Tuning a nanobody against a SnoaL-like protein

The target, a SnoaL-like domain-containing protein from Actinomycetes: MTGVATDRAAMTGLWDAWTEMWNGATGLAGKIVTEDFRIAFGTRIPAADAIRGPRDLAAFVDGFRAGYEALVYRTDIGPAVDGGLVACRWVADFTKAGVERRTGGIDMLRVEDGAGGPRIAEVWSLTGTRSL

The starting nanobody: QVQLVESGGGLVQAGGSLRLSCAASGFTDNNYIVWWYRQAPGKEREWVAAIFTASGRSWYADSVKGRFTISRDNAKNTVYLQMNSLKPEDTAVYYCNVDEFIDLLIVRSYWGQGTQVTVSA

Modelled complex:
């Protein structure tokens, strides 16, 4: 058994930083994702499909957040960790056009080891349609 | 009802410039992505530029970086594509596309009818 507790703590730390990055701390992108980082959403989003690395990611998140008021992501269930895979149920509260909303989703992170430690290399992000 | 109207296409010599416009109506806010795509005869449609209308943040395909600029005028509900240093390889029908966000999702995608750009050698 190799580093299960340490690996889980590192993976939980990456999940927490990923959440903070989506909450507006986009400078964290350079610390937590790989240089060839990619993300796919549950629908085709060509701007997201074009993301490579932390600078593209930070710019995308900044642009995305500008369309909402009071957008806050929180962990709901997880993260579930298995090796280099991290999956977590999240919820988001936001205001759009003066209406308060809540929705949720699931992200799956694929983590790679590198010279500067573990970093997120790929994400599948699925946002649900169910209003909470 | 959402409507997209492209304009500004035409014939231009290599090295020249054109400005395309995408006039949008029927949207209730500025929370959408506007895309410019192009399709040359016999080829698949490919994206060239995109902009978040809420922030003005923009992206470009590698083939057009440094030559094309996407911009917005929210007062006119219009997005522009300034195309400079045009090459024969830029010849295509150019399409405006809008991806509308609802509750953190893209729920609906709208397409214009396209405008022809022809670049002669």

Numbering runs sequentially along each chain, not by an antibody scheme. The target's site combines a helix bearing Phe60 and Phe64, loop residues Ile45 and Tyr68, and strands bearing Phe94, Lys96 and Arg101. The binder lays CDR2 against the helix and extends CDR3 toward the strands. Every structure and outcome here comes from computation, not from measurement. Each step mutates the template, meaning the best design so far.

Q: How does the Phe101Tyr + Leu104Ile + Leu105Thr variant bind compared with the template?

A: It is predicted to bind more weakly. In the binder's CDR3, Phe101 and Leu104 both touch target Phe64, while Leu105 meets target Thr127. Added hydroxyls and altered branching may disturb this packing, but the variant has no reliable pose to check.

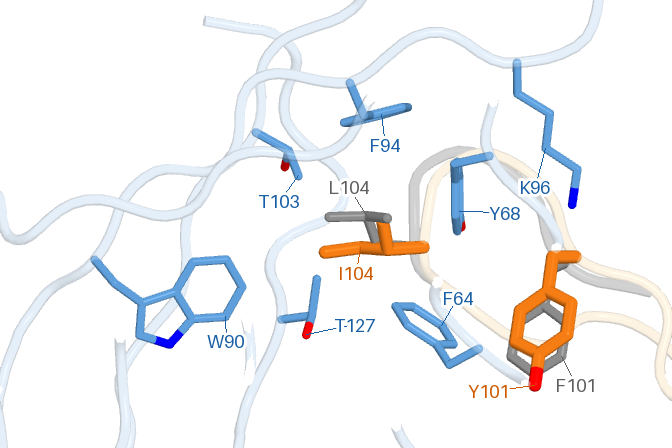
Leu104Ile and Phe101Tyr near target Phe64, Tyr68 and Lys96, with old side chains gray, new ones orange and target residues blue. In every panel, a dashed line is a polar contact in that particular model; the text counts only contacts that most of the models share.

Q: Could Phe52Leu + Ala54Pro + Asp103Asn give the binder a tighter hold?

A: No, a looser hold is expected. Binder Phe52 covers target Phe60, Gly63 and Phe64, binder Ala54 grazes that helix, and binder Asp103 pairs with target Arg101. Losing the charge or stiffening CDR2 could hurt, though the new placement is uncertain.

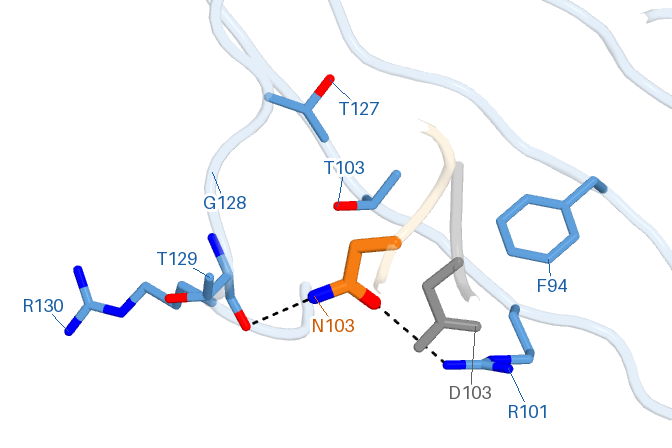
Asp103Asn near target Phe94 and Arg101.

Q: Is Asp29Leu + Phe101Leu an improvement over the template?

A: No, it is a predicted setback. Asp29 in CDR1 only brushes target Lys96, while binder Phe101 rests on target Phe64. Leucine may replace that ring poorly, but no dependable pose shows this.

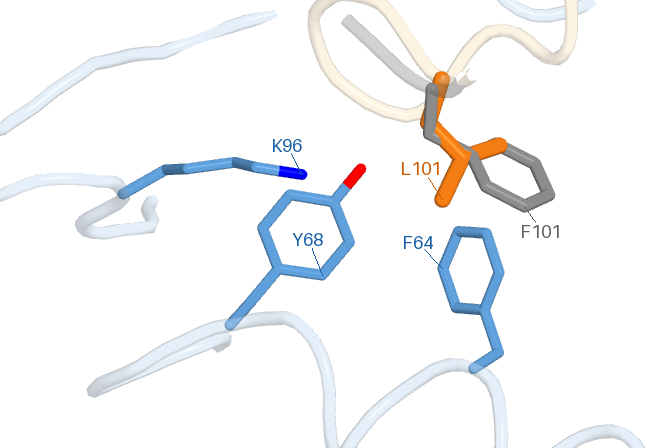
Phe101Leu near target Phe64, Tyr68 and Lys96.

Q: What does Asp29Trp + Phe101Tyr do to affinity?

A: It reduces predicted affinity and leaves the pose unsettled. Tyrosine keeps a ring to offer target Phe64, so the cost may lie in its hydroxyl or in trading the acid near target Lys96 for bulky tryptophan.

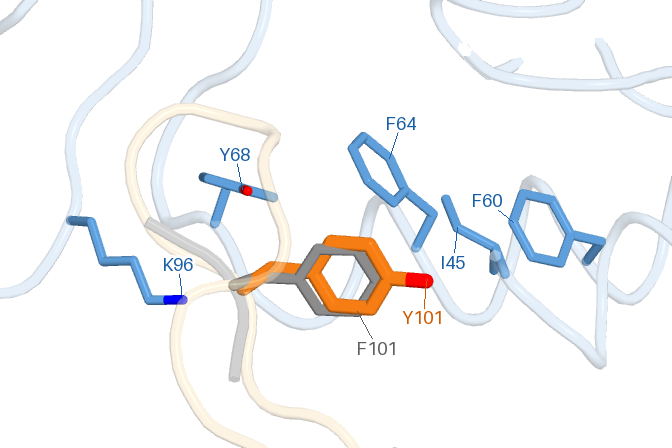
Phe101Tyr near target Ile45, Phe60 and Phe64.

Q: How does Phe101Gln + Asp103Glu compare with the template?

A: Modelled binding is weaker. Glutamine offers target Phe64 a polar group, and glutamate lengthens the acid that paired with target Arg101. Either could fit badly; the new contacts are unresolved.

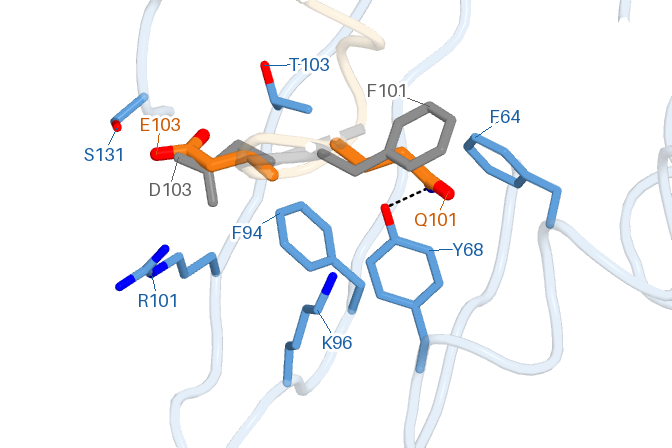
Asp103Glu and Phe101Gln near target Phe64 and Arg101.

Q: Could Asp29Leu + Leu104Arg tighten the hold?

A: No, the predicted hold loosens, with no trustworthy pose. Binder Leu104 nestles among target Phe64, Tyr68, Leu71 and Phe94, probably a poor home for a charge. The acid near target Lys96 also disappears.

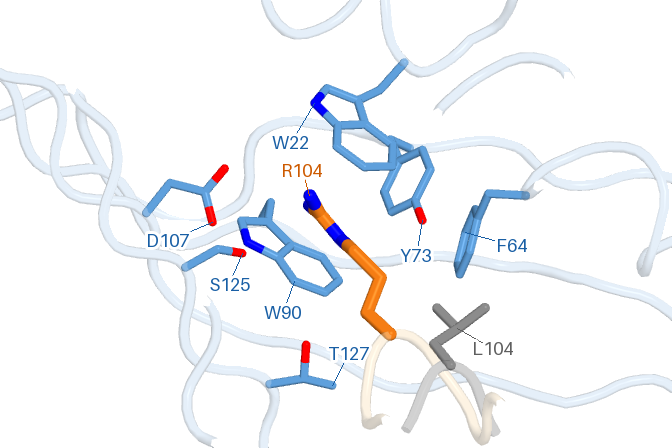
Leu104Arg near target Trp22, Phe64 and Trp90.

Q: Is Phe101Gly + Leu105Pro an improvement?

A: No, it is a large step backward in the prediction, and cannot be placed reliably. Glycine removes the ring against target Phe64, while proline constrains the backbone beside target Thr127. Together they may deform CDR3.

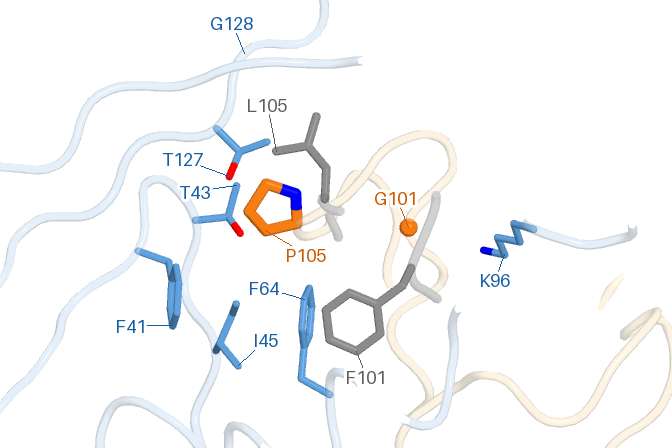
Leu105Pro and Phe101Gly, overlaid on the template's pose, near target Phe64 and Thr127.

Q: What happens to affinity with Asn31Ile + Ser55Tyr?

A: It is predicted to fall. Isoleucine cannot reproduce the hydrogen bond from binder Asn31 to target Tyr68, and tyrosine may crowd target Gly63 and Ala66, which binder Ser55 only skims. The pose is too uncertain to tell.

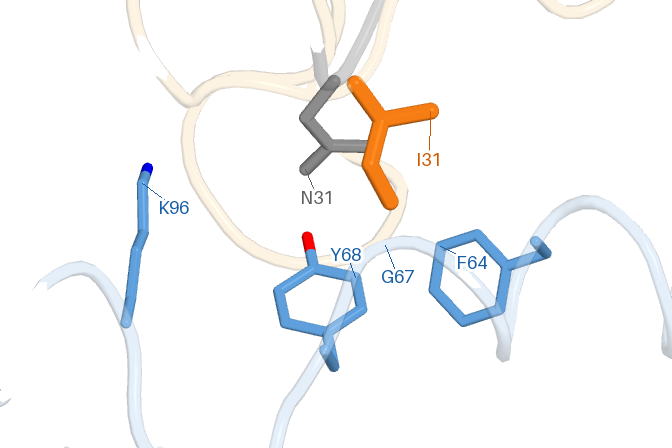
Asn31Ile near target Gly67 and Tyr68.

Q: How does the Asp99Asn + Ser109Glu variant bind?

A: It is predicted to bind more tightly, and becomes the template. Binder position 109, previously without a steady partner, forms a salt bridge with target Arg44, while Asn99 stays marginal near target Pro46. The charge pair plausibly helps, but CDR3 also repacks: Leu104 gains target Trp90, and Leu105 leaves target Thr127 and Thr129.

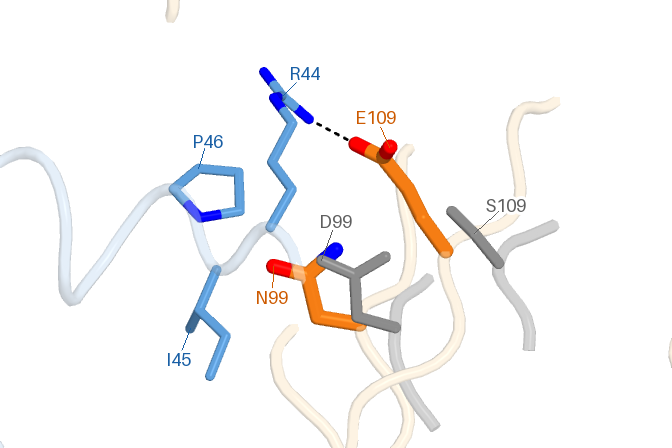
Asp99Asn and Ser109Glu near target Arg44, Ile45 and Pro46.

Q: Could Asp29Glu + Leu105Lys give a firmer grip?

A: No, the computed grip is looser. In this template, binder Leu105 occupies a pocket formed by target Trp22, Phe41, Ile45, Phe60 and Phe64. Lysine lies instead against target Thr127 and Thr129, probably because burying its charge is costly. Binder position 29 still only grazes target Lys96.

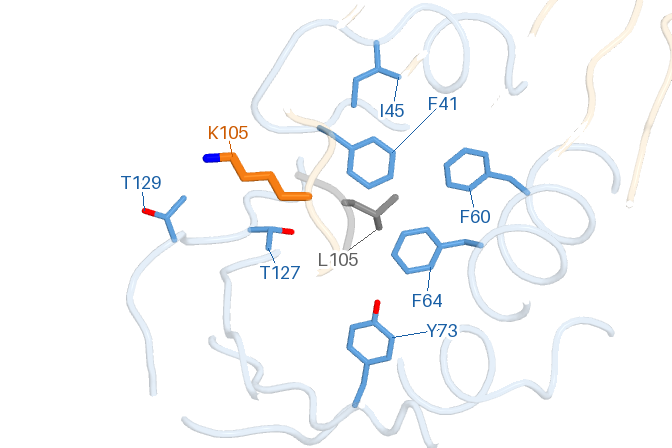
Leu105Lys near target Phe41, Phe64 and Thr127.

Q: Does Asp29Leu + Asn31Arg improve on the template?

A: No, predicted binding is far worse, without a credible pose. Binder Asn31 lies against target Gly67, where arginine may lack room. Removing an acid while adding a base could also repel target Lys96.

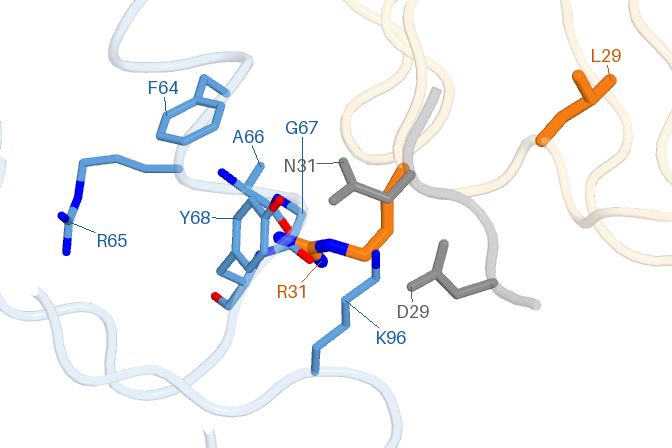
Asn31Arg and Asp29Leu, overlaid on the template's pose, near target Gly67 and Lys96.

Q: What does Asn31His + Phe52Trp do to affinity?

A: It raises predicted affinity greatly, and both mutations are kept. Binder His31 retains target Gly67, adds packing with target Phe64 and Tyr68, and hydrogen-bonds to the Phe64 backbone. Binder Trp52 covers the same helix residues with a broader ring, and Asp29 gains a salt bridge to target Lys96. Closer fit along the helix may explain the gain, though neither mutation is tested alone.

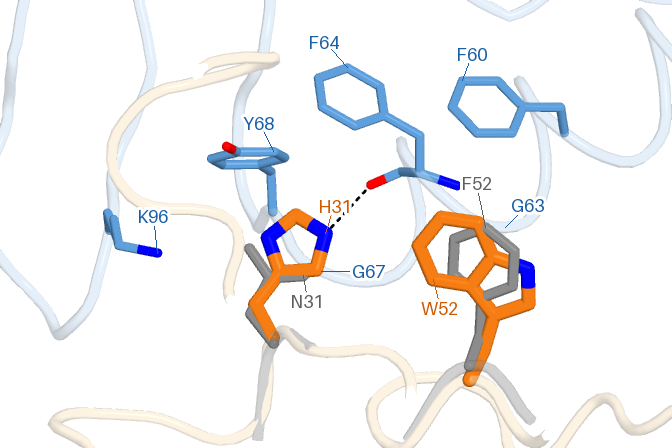
Asn31His and Phe52Trp near target Phe60, Phe64 and Tyr68.

Q: How does Leu105Val + Ile106Leu bind relative to the template?

A: Much more weakly, the model predicts. Binder Val105 sits outside the pocket, on target Thr127 and Thr129, while position 106 moves from those threonines to target Thr43 and Ile45. The pose shifts, and CDR1 loses its bonds to target Lys96 and Phe64. Valine may be too short to anchor the loop.

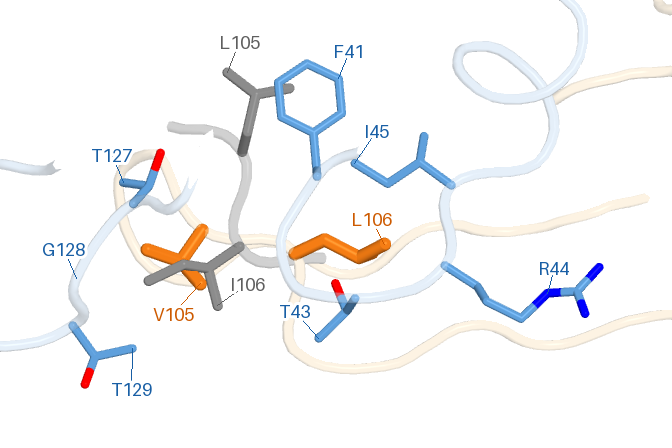
Leu105Val and Ile106Leu near target Thr43, Ile45 and Thr127.

Q: Could Trp35Gln + Ala54Leu strengthen the hold?

A: Yes, a tighter hold is predicted, making this the template. Binder Trp35 leaned on target Pro46 and Ala47; the slimmer glutamine hydrogen-bonds to the Ala47 backbone. Binder Leu54 stays on target Ala66. New contacts from binder Ile33 and Tyr37 suggest that the surfaces settle closer.

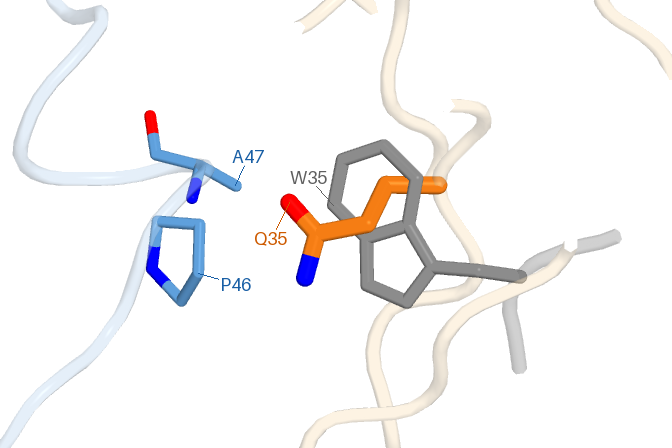
Trp35Gln near target Pro46 and Ala47.

Q: Is Ile33Val + Leu105Phe + Ile106Val an improvement?

A: Yes, a predicted improvement, and all three carry forward. Binder Phe105 stays in the pocket, giving up target Phe60 but reaching target Tyr73, Trp90 and Thr127. Binder Val33 keeps only target Ala47, and Val106 has no lasting contact. A ring in this aromatic pocket plausibly outweighs those losses.

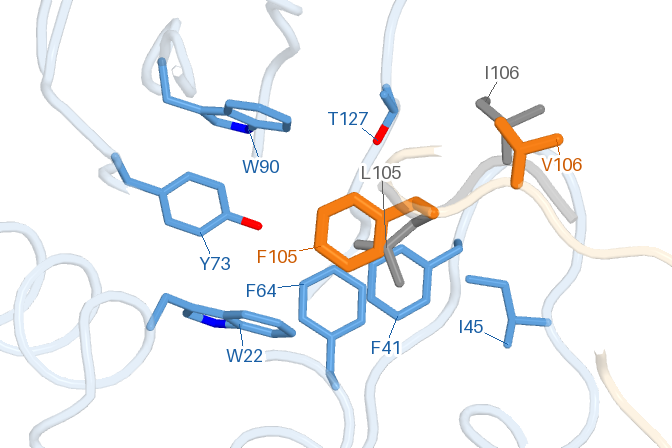
Leu105Phe and Ile106Val near target Trp22, Tyr73 and Trp90.

Q: What does Trp52Ile + Leu54Thr do to affinity?

A: It leaves predicted affinity about the same, so the template stays. Binder Ile52 keeps only target Gly63, losing tryptophan's aromatic packing and hydrogen bonds. Binder Thr54, still on target Ala66, adds a hydrogen bond to the target's Gly63 backbone, which may compensate.

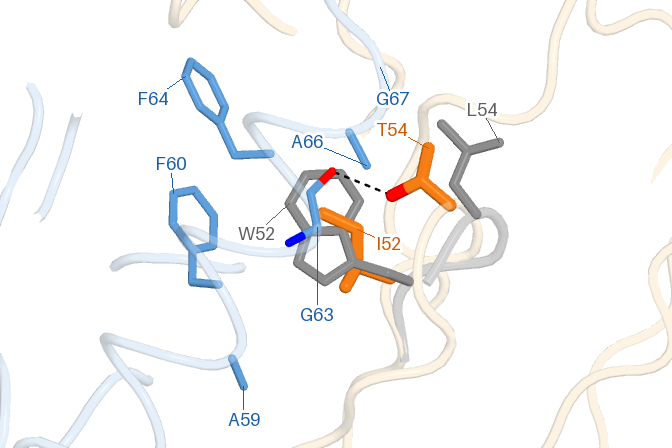
Trp52Ile and Leu54Thr near target Phe60, Gly63 and Ala66.

Q: How does Trp52Glu + Ser55Thr + Leu104Ile compare?

A: Its modelled binding is far weaker. Binder Glu52 and Thr55 both touch target Gly63, but position 52 loses target Phe60 and Phe64. Binder Ile104 keeps leucine's partners and adds others, so its contacts do not explain the drop. A charge beside the hydrophobic helix face is a likelier cause.

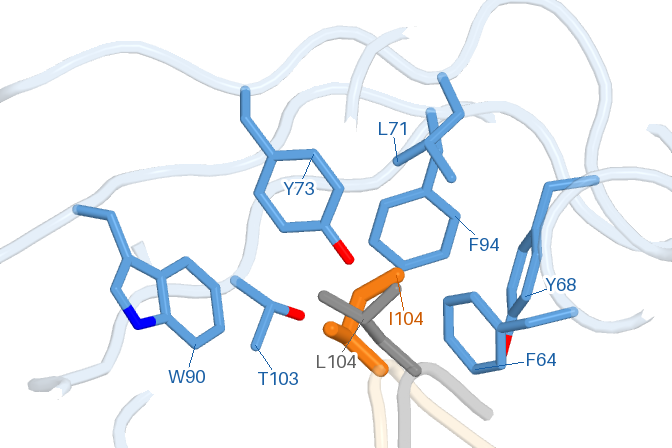
Leu104Ile near target Phe64, Tyr68 and Phe94.

Q: Could Leu54Trp + Phe105Ala give a tighter hold?

A: No, the expected hold is looser. Binder Trp54 extends from target Ala66 to Gly67, but Ala105 reaches only target Thr127 and Thr129. Emptying the pocket probably costs more than the extra surface contact repays.

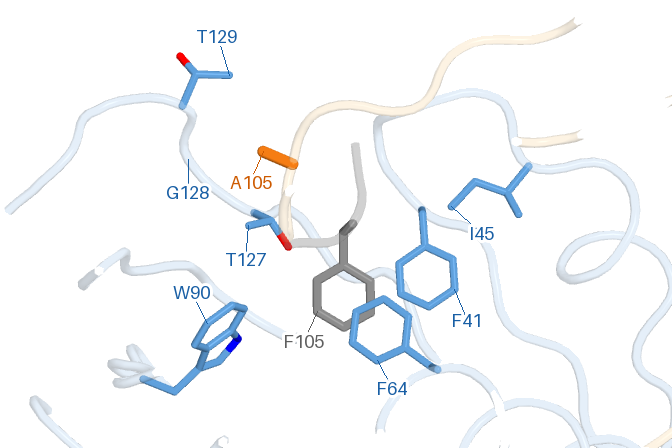
Phe105Ala near target Phe41, Trp90 and Thr127.

The best design overall carries Asn31His + Ile33Val + Trp35Gln + Phe52Trp + Ala54Leu + Asp99Asn + Leu105Phe + Ile106Val + Ser109Glu and is predicted to bind far better than the start, with a confidently modelled interface.

Its sequence: QVQLVESGGGLVQAGGSLRLSCAASGFTDNHYVVQWYRQAPGKEREWVAAIWTLSGRSWYADSVKGRFTISRDNAKNTVYLQMNSLKPEDTAVYYCNVNEFIDLFVVREYWGQGTQVTVSA

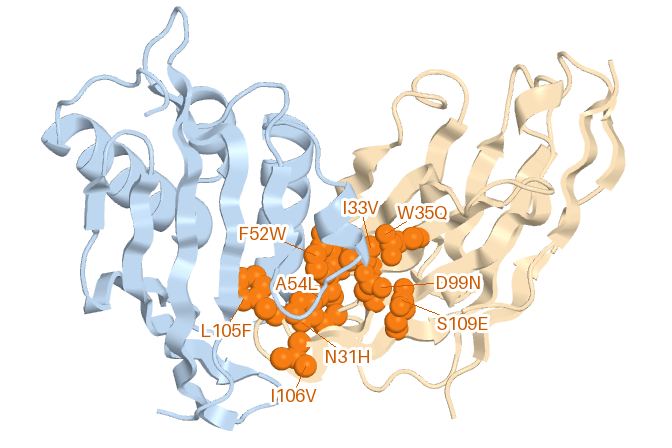
The final complex, with the target pale blue, the binder pale orange and side chains changed from the start as orange spheres.

Because mutations always come in groups, preferences at single positions are inferences. The predictions favor a hydrophobic CDR3 gathered around target Phe64: binder Phe101 beside it, Leu104 toward target Tyr68 and Phe94, and a large nonpolar residue at 105, with phenylalanine filling the pocket lined by target Trp22, Phe41 and Trp90.

Along the helix, they favor binder His31, which both packs and hydrogen-bonds, and Trp52, although Ile52 paired with Thr54 does about as well. Binder Gln35 suits the surface at target Ala47. Around this core they favor acids, with binder Asp29, Asp103 and Glu109 meeting target Lys96, Arg101 and Arg44 respectively.

They disfavor designs that put a charge at binder position 52, 104 or 105, shrink residue 105, place arginine or isoleucine at 31, or replace Phe101, Asp29 or Asp103.